Q: The target is a helix-turn-helix domain-containing protein from Actinomycetota, possibly just one domain of it, with this sequence: MNVDALLDRVRAGDPALGLRAVGALHRLAEQVESVAVVAARDRGWSWEQIGDALGVSRQSAHAKHGRSAG

The starting binder is an antibody Fv with these heavy and light chains: VH: QVQLVQSGAEVKKPGASVKVSCKAFGYTFTSYDMHWVRQAPGQGLEWVGWITPANGWTRYAQKFQGRVTMTRDTSISTAYMELSRLRSDDTAVYYCARADDRHELQNFDYWGQGTMVTVSS VL: DIQMTQSPSSVSASVGDRVTIACQASQSVDDWLNWYQQRPGKAPQLLIYKASNLQSGVPSRFSGSGSGTDFTLTINSLQPEDFATYYCQQDNKTPYTFGGGTKLEIK

Structure prediction before any mutation:
Amino acid sequence: MNVDALLDRVRAGDPALGLRAVGALHRLAEQVESVAVVAARDRGWSWEQIGDALGVSRQSAHAKHGRSAG
Amino acid sequence: QVQLVQSGAEVKKPGASVKVSCKAFGYTFTSYDMHWVRQAPGQGLEWVGWITPANGWTRYAQKFQGRVTMTRDTSISTAYMELSRLRSDDTAVYYCARADDRHELQNFDYWGQGTMVTVSS
Amino acid sequence: DIQMTQSPSSVSASVGDRVTIACQASQSVDDWLNWYQQRPGKAPQLLIYKASNLQSGVPSRFSGSGSGTDFTLTINSLQPEDFATYYCQQDNKTPYTFGGGTKLEIK
């Protein structure tokens, strides 16, 4: 299911369908985030710079991604 | 042995600019962050800003924004801090100090010897 | 900005004394608190990081404690080489502010 289909389900107003679509969007965002963080670390980004881009502290970014991204 | 070696003392007039260098030895320059901290005579320590040598990303303390530029040349493992439109209250010793971002730490484990910048008319 | 307040601003002590230096942050910095020693005419040197971790090569007579807003540096059995100025610094968020310093003088 693509992002547009998930957004349509949220907008439809059925709570069960909408909440399941929100869950899928969260999982997709986490997958994309993990890939992006690895790429940033490979390019020499500091944890501070990654945190700024994600809207979180460097400590939160490192706690979430530090094992996989290095 | 980790060592940071800074350029020599500078005497400048108000309105001029100064560029201080910090050459890194004994470690992989692009694996650590570099900070600049200054100390006016008889005073405490003041954080100026930060550069990530791997990509050149910078962050400055707000009071220096617009007057400070931090750069680096990774081919010679050297960081630079340039401060423009100097005034007498910029008279200070300027230190470079490294931080280990690999563990998200931003404590300063090694410092340069300091560079005295004197601004006088 | 997070303000760091050190007390006392100066202290006189004798060799062998136990000295305690306090540092207070204006808001929580969790344990992101460092201590530096600066001998006259020298660059600062890291003593303690993350509130309580002793930097490699630092004598065990130095220790750090605290979390949140209230932190303490303790020097047990003061030595002649310990006469210096001590600074706390938070690295929780930028700007990475320092305390005003505590000058330790020989009595």

Where does it sit on the target?

A: On a mostly helical surface with an acidic patch, E48 and D52, and two arginines, R41 and R58, along with W47, Q59 and H62. Numbering is sequential along each chain. Binder residues are marked heavy or light, and the rest are the target's. All structures and binding effects here are computed, not measured. Each mutant is built on and compared with the reference, the best design so far.

Q: Heavy N55 hydrogen-bonds to Q49, heavy D101 forms a salt bridge with R41, heavy E104 contacts W47, R58 and H62, and light T94 grazes E48. Is heavy N55R/D101V/E104Y with light T94L bad news for binding?

A: Yes, the prediction is far worse, with no reliable placement on the target. Valine cannot pair with R41, which may contribute, but the mutations cannot be judged separately.

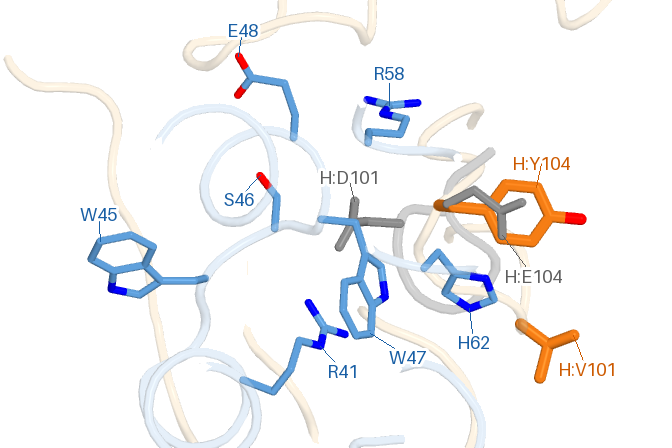
Heavy E104Y/D101V near target R41, W47, R58 and H62, with old side chains gray, new ones orange and target residues blue. In every panel, a dashed line is a polar contact in that particular model; some don't hold up in repeat predictions, and the text doesn't count them.

Q: Heavy N55 and light N92 hydrogen-bond to Q49 and Q59, respectively. Would you expect heavy N55D with light N92D to help engagement?

A: No, it should hinder it greatly. No convincing pose emerges. Both amides become acids, and the one at heavy 55 may be repelled by the acidic patch.

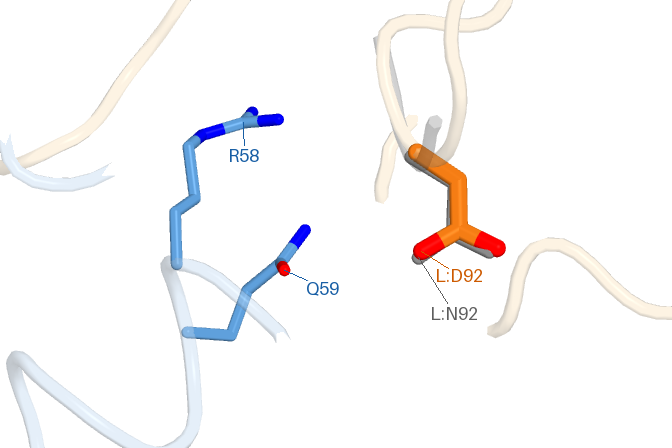
Light N92D, overlaid on the reference pose, beside target R58 and Q59.

Q: Heavy A54 rests against G44, and light D91 forms a salt bridge with R58. Does heavy A54Y with light D91S weaken or strengthen binding?

A: It sharply weakens predicted binding, leaving the pose uncertain. Tyrosine may be too bulky beside the target's loop, though the serine could also be responsible.

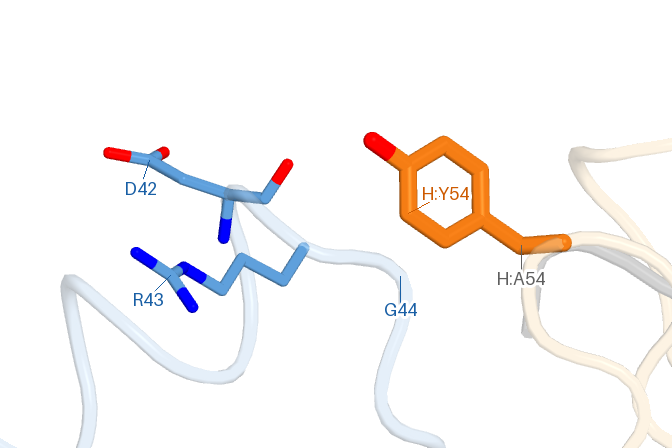
Heavy A54Y, overlaid on the reference pose, beside target D42, R43 and G44.

Q: Heavy W57 lies against E48 and Q49, and light W32 against Q59. Is changing them along with two earlier positions, as heavy A54H/W57M/E104W with light W32H, bad news?

A: Yes, very bad news in the prediction. The new contacts cannot be trusted, but larger rings at heavy 54 and 104 could crowd the interface.

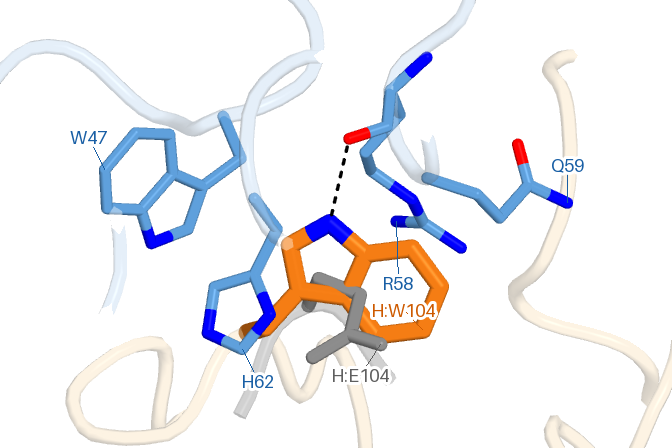
Heavy E104W among target W47, R58, Q59 and H62.

Q: Heavy W50 presses on E48, while heavy T52 skims G44 and S46. Should heavy W50H/T52H/D101I/E104R, which also replaces the acids facing R41 and R58, help engagement?

A: No, it should be much poorer, and no dependable pose appears. Plausibly, stripping those acids from CDR-H3 and adding a positive charge suits the target's arginines badly.

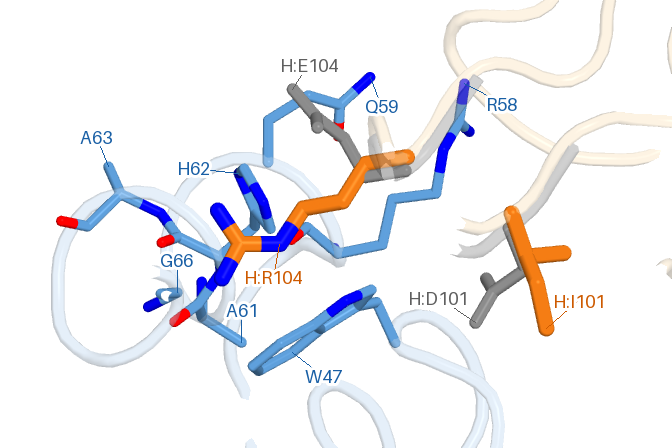
Heavy E104R/D101I, overlaid on the reference pose, near target W47, R58 and H62.

Q: Heavy H103 only brushes H62, and light W32 leans on Q59. Does heavy H103D with light W32Q weaken or strengthen binding?

A: It strengthens predicted binding, and this mutant becomes the reference. Light Q32 stays against Q59 and hydrogen-bonds to it, while heavy D103 remains peripheral. Heavy E104 gains a salt bridge with R58 but loses its bond to H62, and light N92 loses its side-chain bond to Q59. The polar gains may outweigh the losses, though neither mutation is isolated.

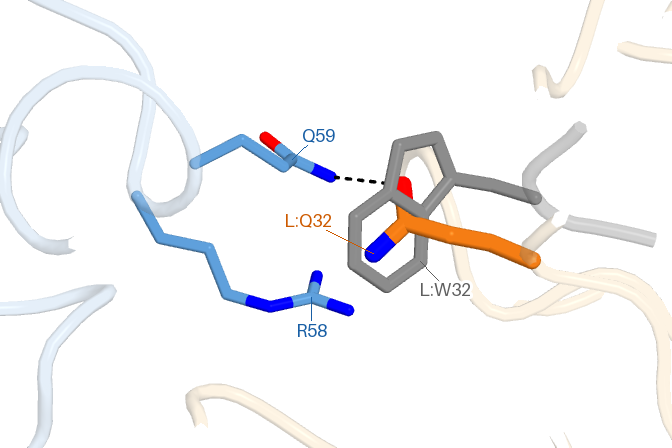
Light W32Q beside target R58 and Q59.

Q: Heavy D33 grazes S46, heavy W57 covers E48 and Q49, heavy D101 pairs with R41, and the light N92 backbone bonds to Q59. Is heavy D33T/W57S/D101K with light N92P bad news?

A: Yes, it is predicted to be far worse, with no clear pose. Lysine may repel R41, and proline may distort CDR-L3.

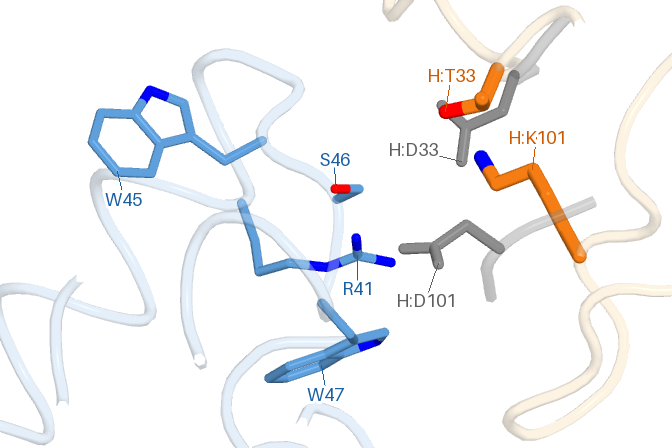
Heavy D101K/D33T, overlaid on the reference pose, near target R41, S46 and W47.

Q: Heavy R102 lightly touches R41, W47, H62 and G70. Heavy Q106 lies against R58, to which light Y96 hydrogen-bonds. Would you expect heavy W57Y/R102E/Q106D with light Y96H to help?

A: No, it should hinder engagement severely. With the placement unresolved, contacts cannot explain why.

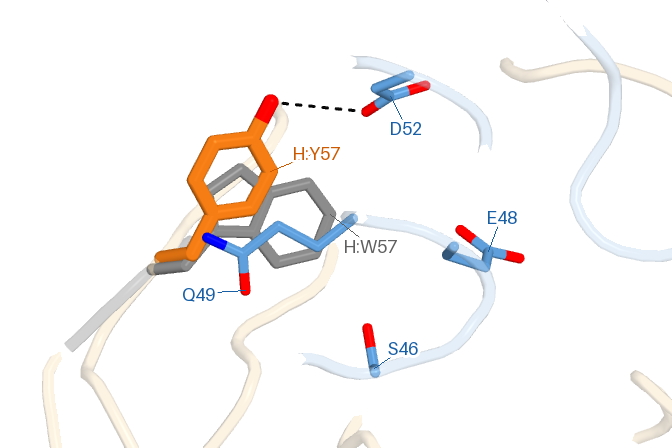
Heavy W57Y near target E48, Q49 and D52.

Q: Heavy W57 sits on E48 and Q49, and heavy D103 hardly reaches H62. Does heavy W57E/D103L weaken or strengthen binding?

A: It greatly weakens computed binding. There is no trustworthy pose, but replacing a broad ring with an acid beside E48 probably sacrifices packing and adds repulsion.

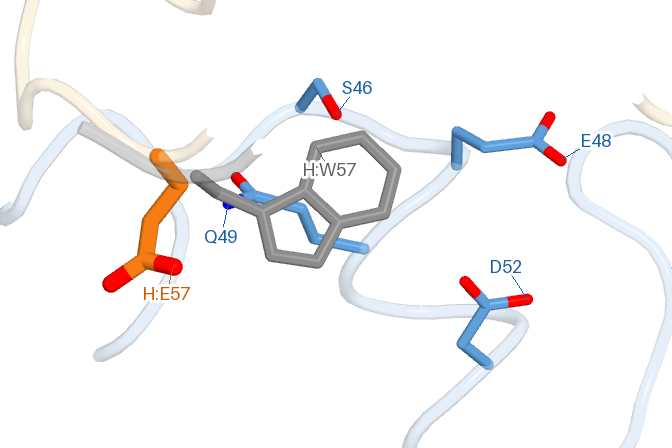
Heavy W57E near target E48, Q49 and D52.

Q: Heavy E104 now touches W47, Q59 and H62 and forms a salt bridge with R58, to which the light D91 backbone also bonds. Is heavy E104A with light D91N bad news?

A: No, it is predicted to be good news, and both mutations enter the reference. Heavy A104 fits against W47, R58 and H62, and both positions keep backbone bonds to R58. That arginine gains hydrogen bonds from light Q32 and the heavy L105 backbone, while light N92 switches from backbone to side chain in bonding Q59. Perhaps a small residue lets the loops settle around R58, repaying the lost salt bridge, although light N91 may contribute too.

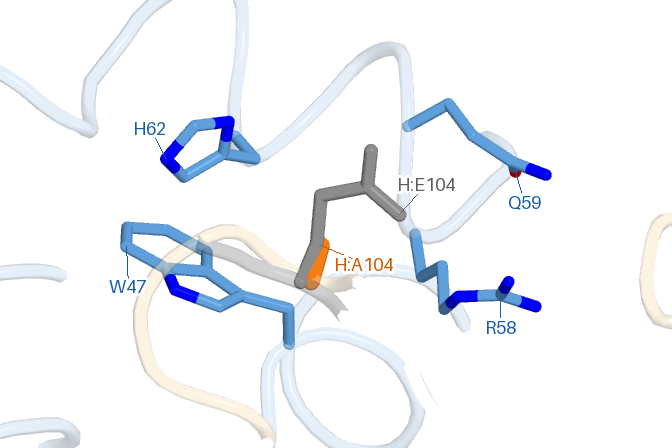
Heavy E104A among target W47, R58, Q59 and H62.

Q: With heavy A104 in that niche and light T94 just reaching E48, should heavy A104S with light T94I help engagement?

A: No, it should hinder it badly, and no credible pose results. A hydroxyl may be unwelcome beside W47, or isoleucine beside E48, but so large a drop is not readily explained.

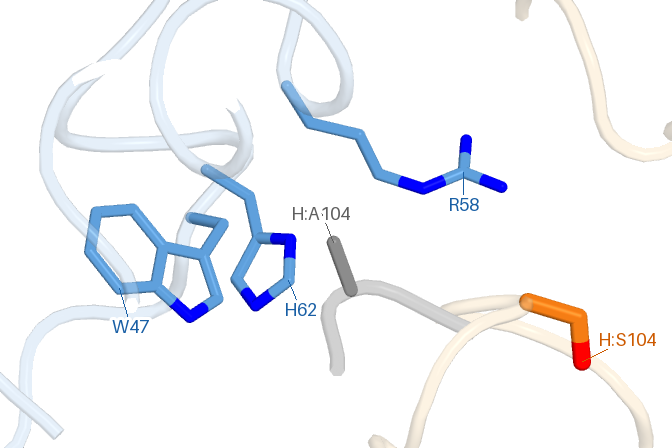
Heavy A104S, overlaid on the reference pose, among target W47, R58 and H62.

Q: Heavy N55 and heavy W57 both contact Q49, while heavy D101 and heavy A104 both contact W47. Does heavy N55D/W57R/D101W/A104V weaken or strengthen binding?

A: Modelled binding is far weaker, and the placement is doubtful. Losing the R41 salt bridge and adding bulk around W47 are possible causes.

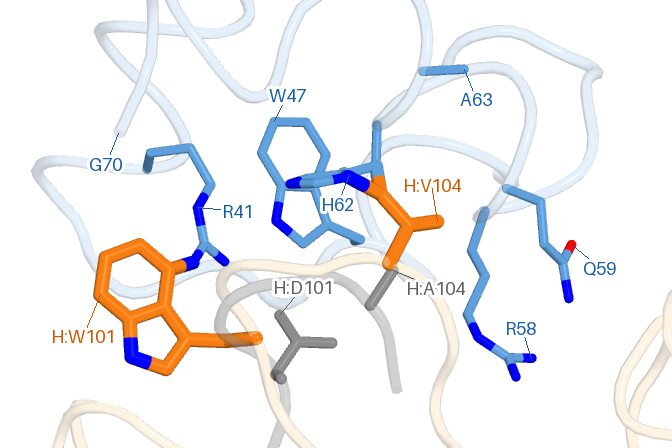
Heavy A104V/D101W near target R41, W47, R58 and H62.

Q: Heavy W50 rests on E48, and heavy R59 forms salt bridges with E48 and D52. Is heavy W50R/R59D bad news?

A: Yes, predicted binding is worse. Heavy R50 pairs with E48, and light Y96 gains a hydrogen bond there, but heavy D59 makes no lasting contact and heavy D101 loses a backbone bond to W47. The relocated arginine apparently cannot replace one that reaches both acids.

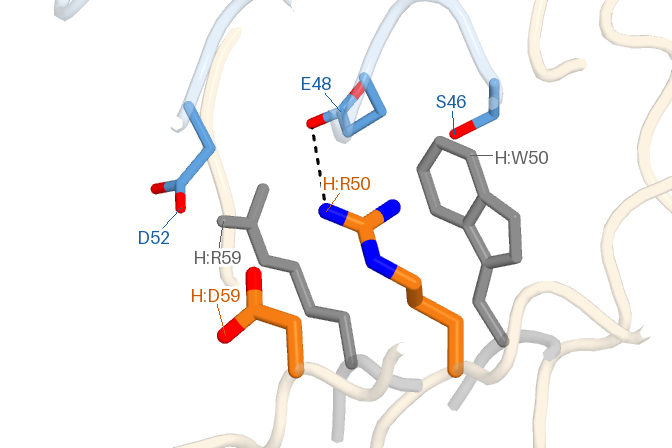
Heavy W50R/R59D near target S46, E48 and D52.

Q: Heavy D103 brushes H62, while light Q32, light Y96 and the heavy L105 backbone all hydrogen-bond to R58. Would you expect heavy D103Y/L105D with light Q32W/Y96F to help?

A: Yes, it should help, and this becomes the reference. Heavy Y103 lies against H62, light W32 against Q59 and light F96 against R58. Heavy D105 keeps the backbone bond, and light N92 gains backbone bonds to R58 and Q59. Aromatic packing and backbone bonding may more than repay the lost side-chain bonds, but no single mutation can take the credit.

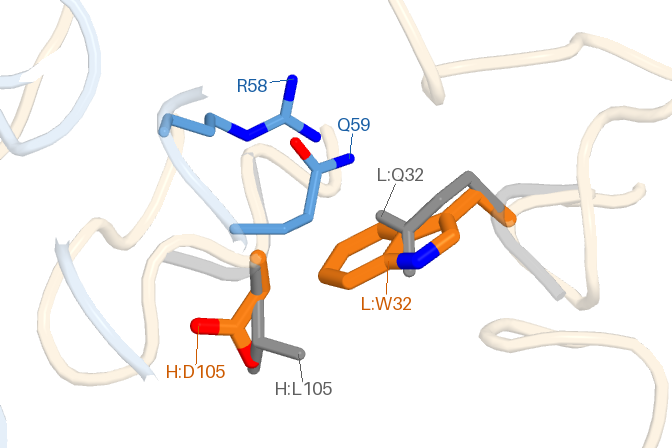
Light Q32W and heavy L105D beside target R58 and Q59.

Q: Heavy A104 nestles against W47, R58 and H62, and the light N92 side chain bonds to Q59. Does heavy A104D with light N92K weaken or strengthen binding?

A: It weakens predicted binding. Heavy D104 touches Q59 instead of W47, light K92 keeps only the backbone bonds, and light F96 loses its packing against R58. An acid may fit this niche less well than a methyl group.

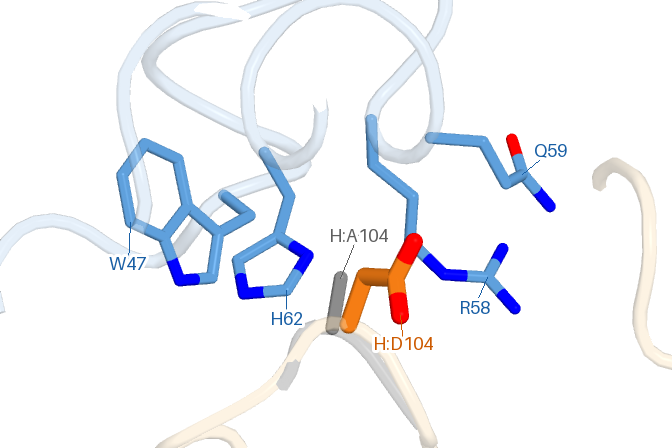
Heavy A104D among target W47, R58, Q59 and H62.

Q: Heavy R59 bridges E48 and D52, and heavy Q106 flanks R58. Is heavy R59Y/Q106L bad news?

A: Yes, the prediction is much worse. The binder adopts a different pose, with heavy Y59 on A16 and heavy L106 grazing R9 and L17. The lost salt bridges may be important for holding the original orientation.

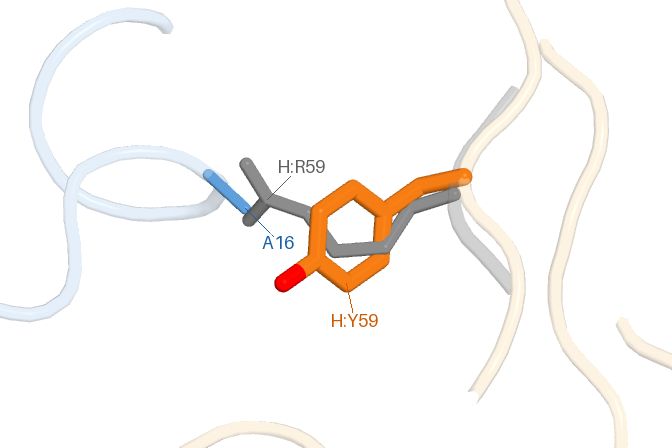
Heavy R59Y beside target A16, with the reference binder overlaid on the new pose.

Q: Heavy Y103 leans on H62, and light N92 bonds to R58 and Q59. Should heavy Y103D with light N92K help engagement?

A: No, predicted engagement is about the same, so the reference stays. Heavy D103 still meets H62, and light K92 retains the backbone bonds. This suggests heavy A104D causes the loss in the earlier pairing with light N92K, unless heavy Y103D compensates here.

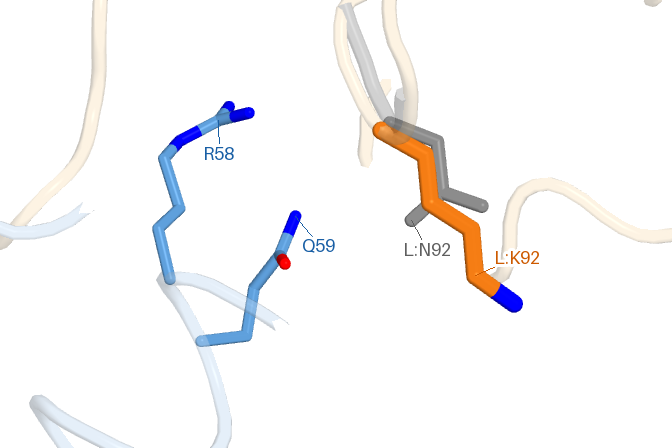
Light N92K beside target R58 and Q59.

Q: Heavy D101 pairs with R41, touches S46 and bonds to the W47 backbone, while light F96 rests on R58. Does heavy D101G with light F96P weaken or strengthen binding?

A: It greatly weakens modelled binding. Heavy G101 makes only a backbone bond to R41, light P96 has no stable contact, and other CDR-H3 contacts with W47, R58 and H62 disappear. Glycine and proline probably both remove anchors and disturb loop shape.

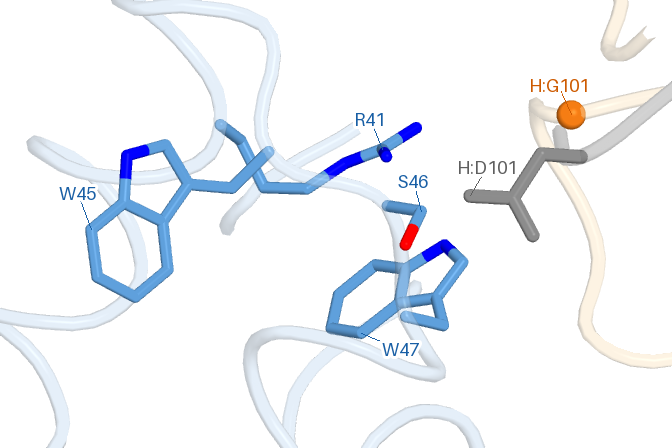
Heavy D101G near target R41, W45, S46 and W47.

Q: Which design ranks highest overall?

A: The one carrying heavy H103Y/E104A/L105D and light D91N/Y96F, with light W32 as at the start. It is predicted to bind far better than the starting design, with moderate confidence in the interface. Its sequence is: VH: QVQLVQSGAEVKKPGASVKVSCKAFGYTFTSYDMHWVRQAPGQGLEWVGWITPANGWTRYAQKFQGRVTMTRDTSISTAYMELSRLRSDDTAVYYCARADDRYADQNFDYWGQGTMVTVSS VL: DIQMTQSPSSVSASVGDRVTIACQASQSVDDWLNWYQQRPGKAPQLLIYKASNLQSGVPSRFSGSGSGTDFTLTINSLQPEDFATYYCQQNNKTPFTFGGGTKLEIK

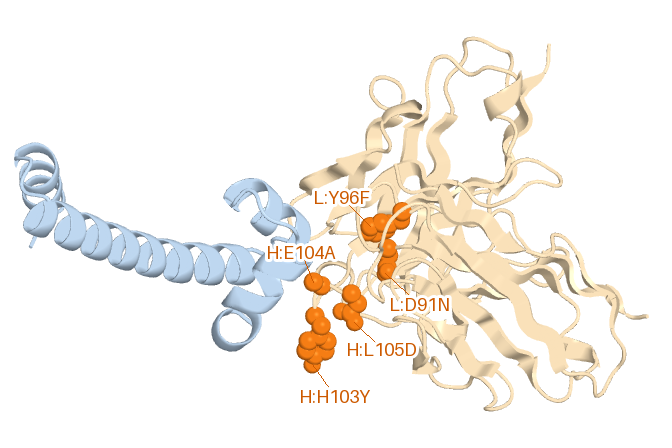
The final complex, with the target pale blue, the binder pale orange and side chains that differ from the start as orange spheres.

Q: What does this target want from a binder?

A: The predictions favor two charged anchors: aspartate at heavy 101 for R41 and the W47 backbone, and arginine at heavy 59 for E48 and D52. Tryptophans at heavy 50 and 57 cover E48, asparagine at heavy 55 bonds to Q49, and alanines suit heavy 54, against G44, and heavy 104, against W47, R58 and H62. Around R58 and Q59, they favor backbone hydrogen bonds from CDR-H3 and CDR-L3, with packing from heavy Q106 and an aromatic ring at light 96. Heavy 103 seems more permissive, and light 32 accommodates tryptophan or glutamine.

They disfavor replacing either anchor, putting acids opposite the acidic patch, enlarging those alanines or adding proline to CDR-L3. Because every mutant combines mutations, each preference at a single position remains an inference.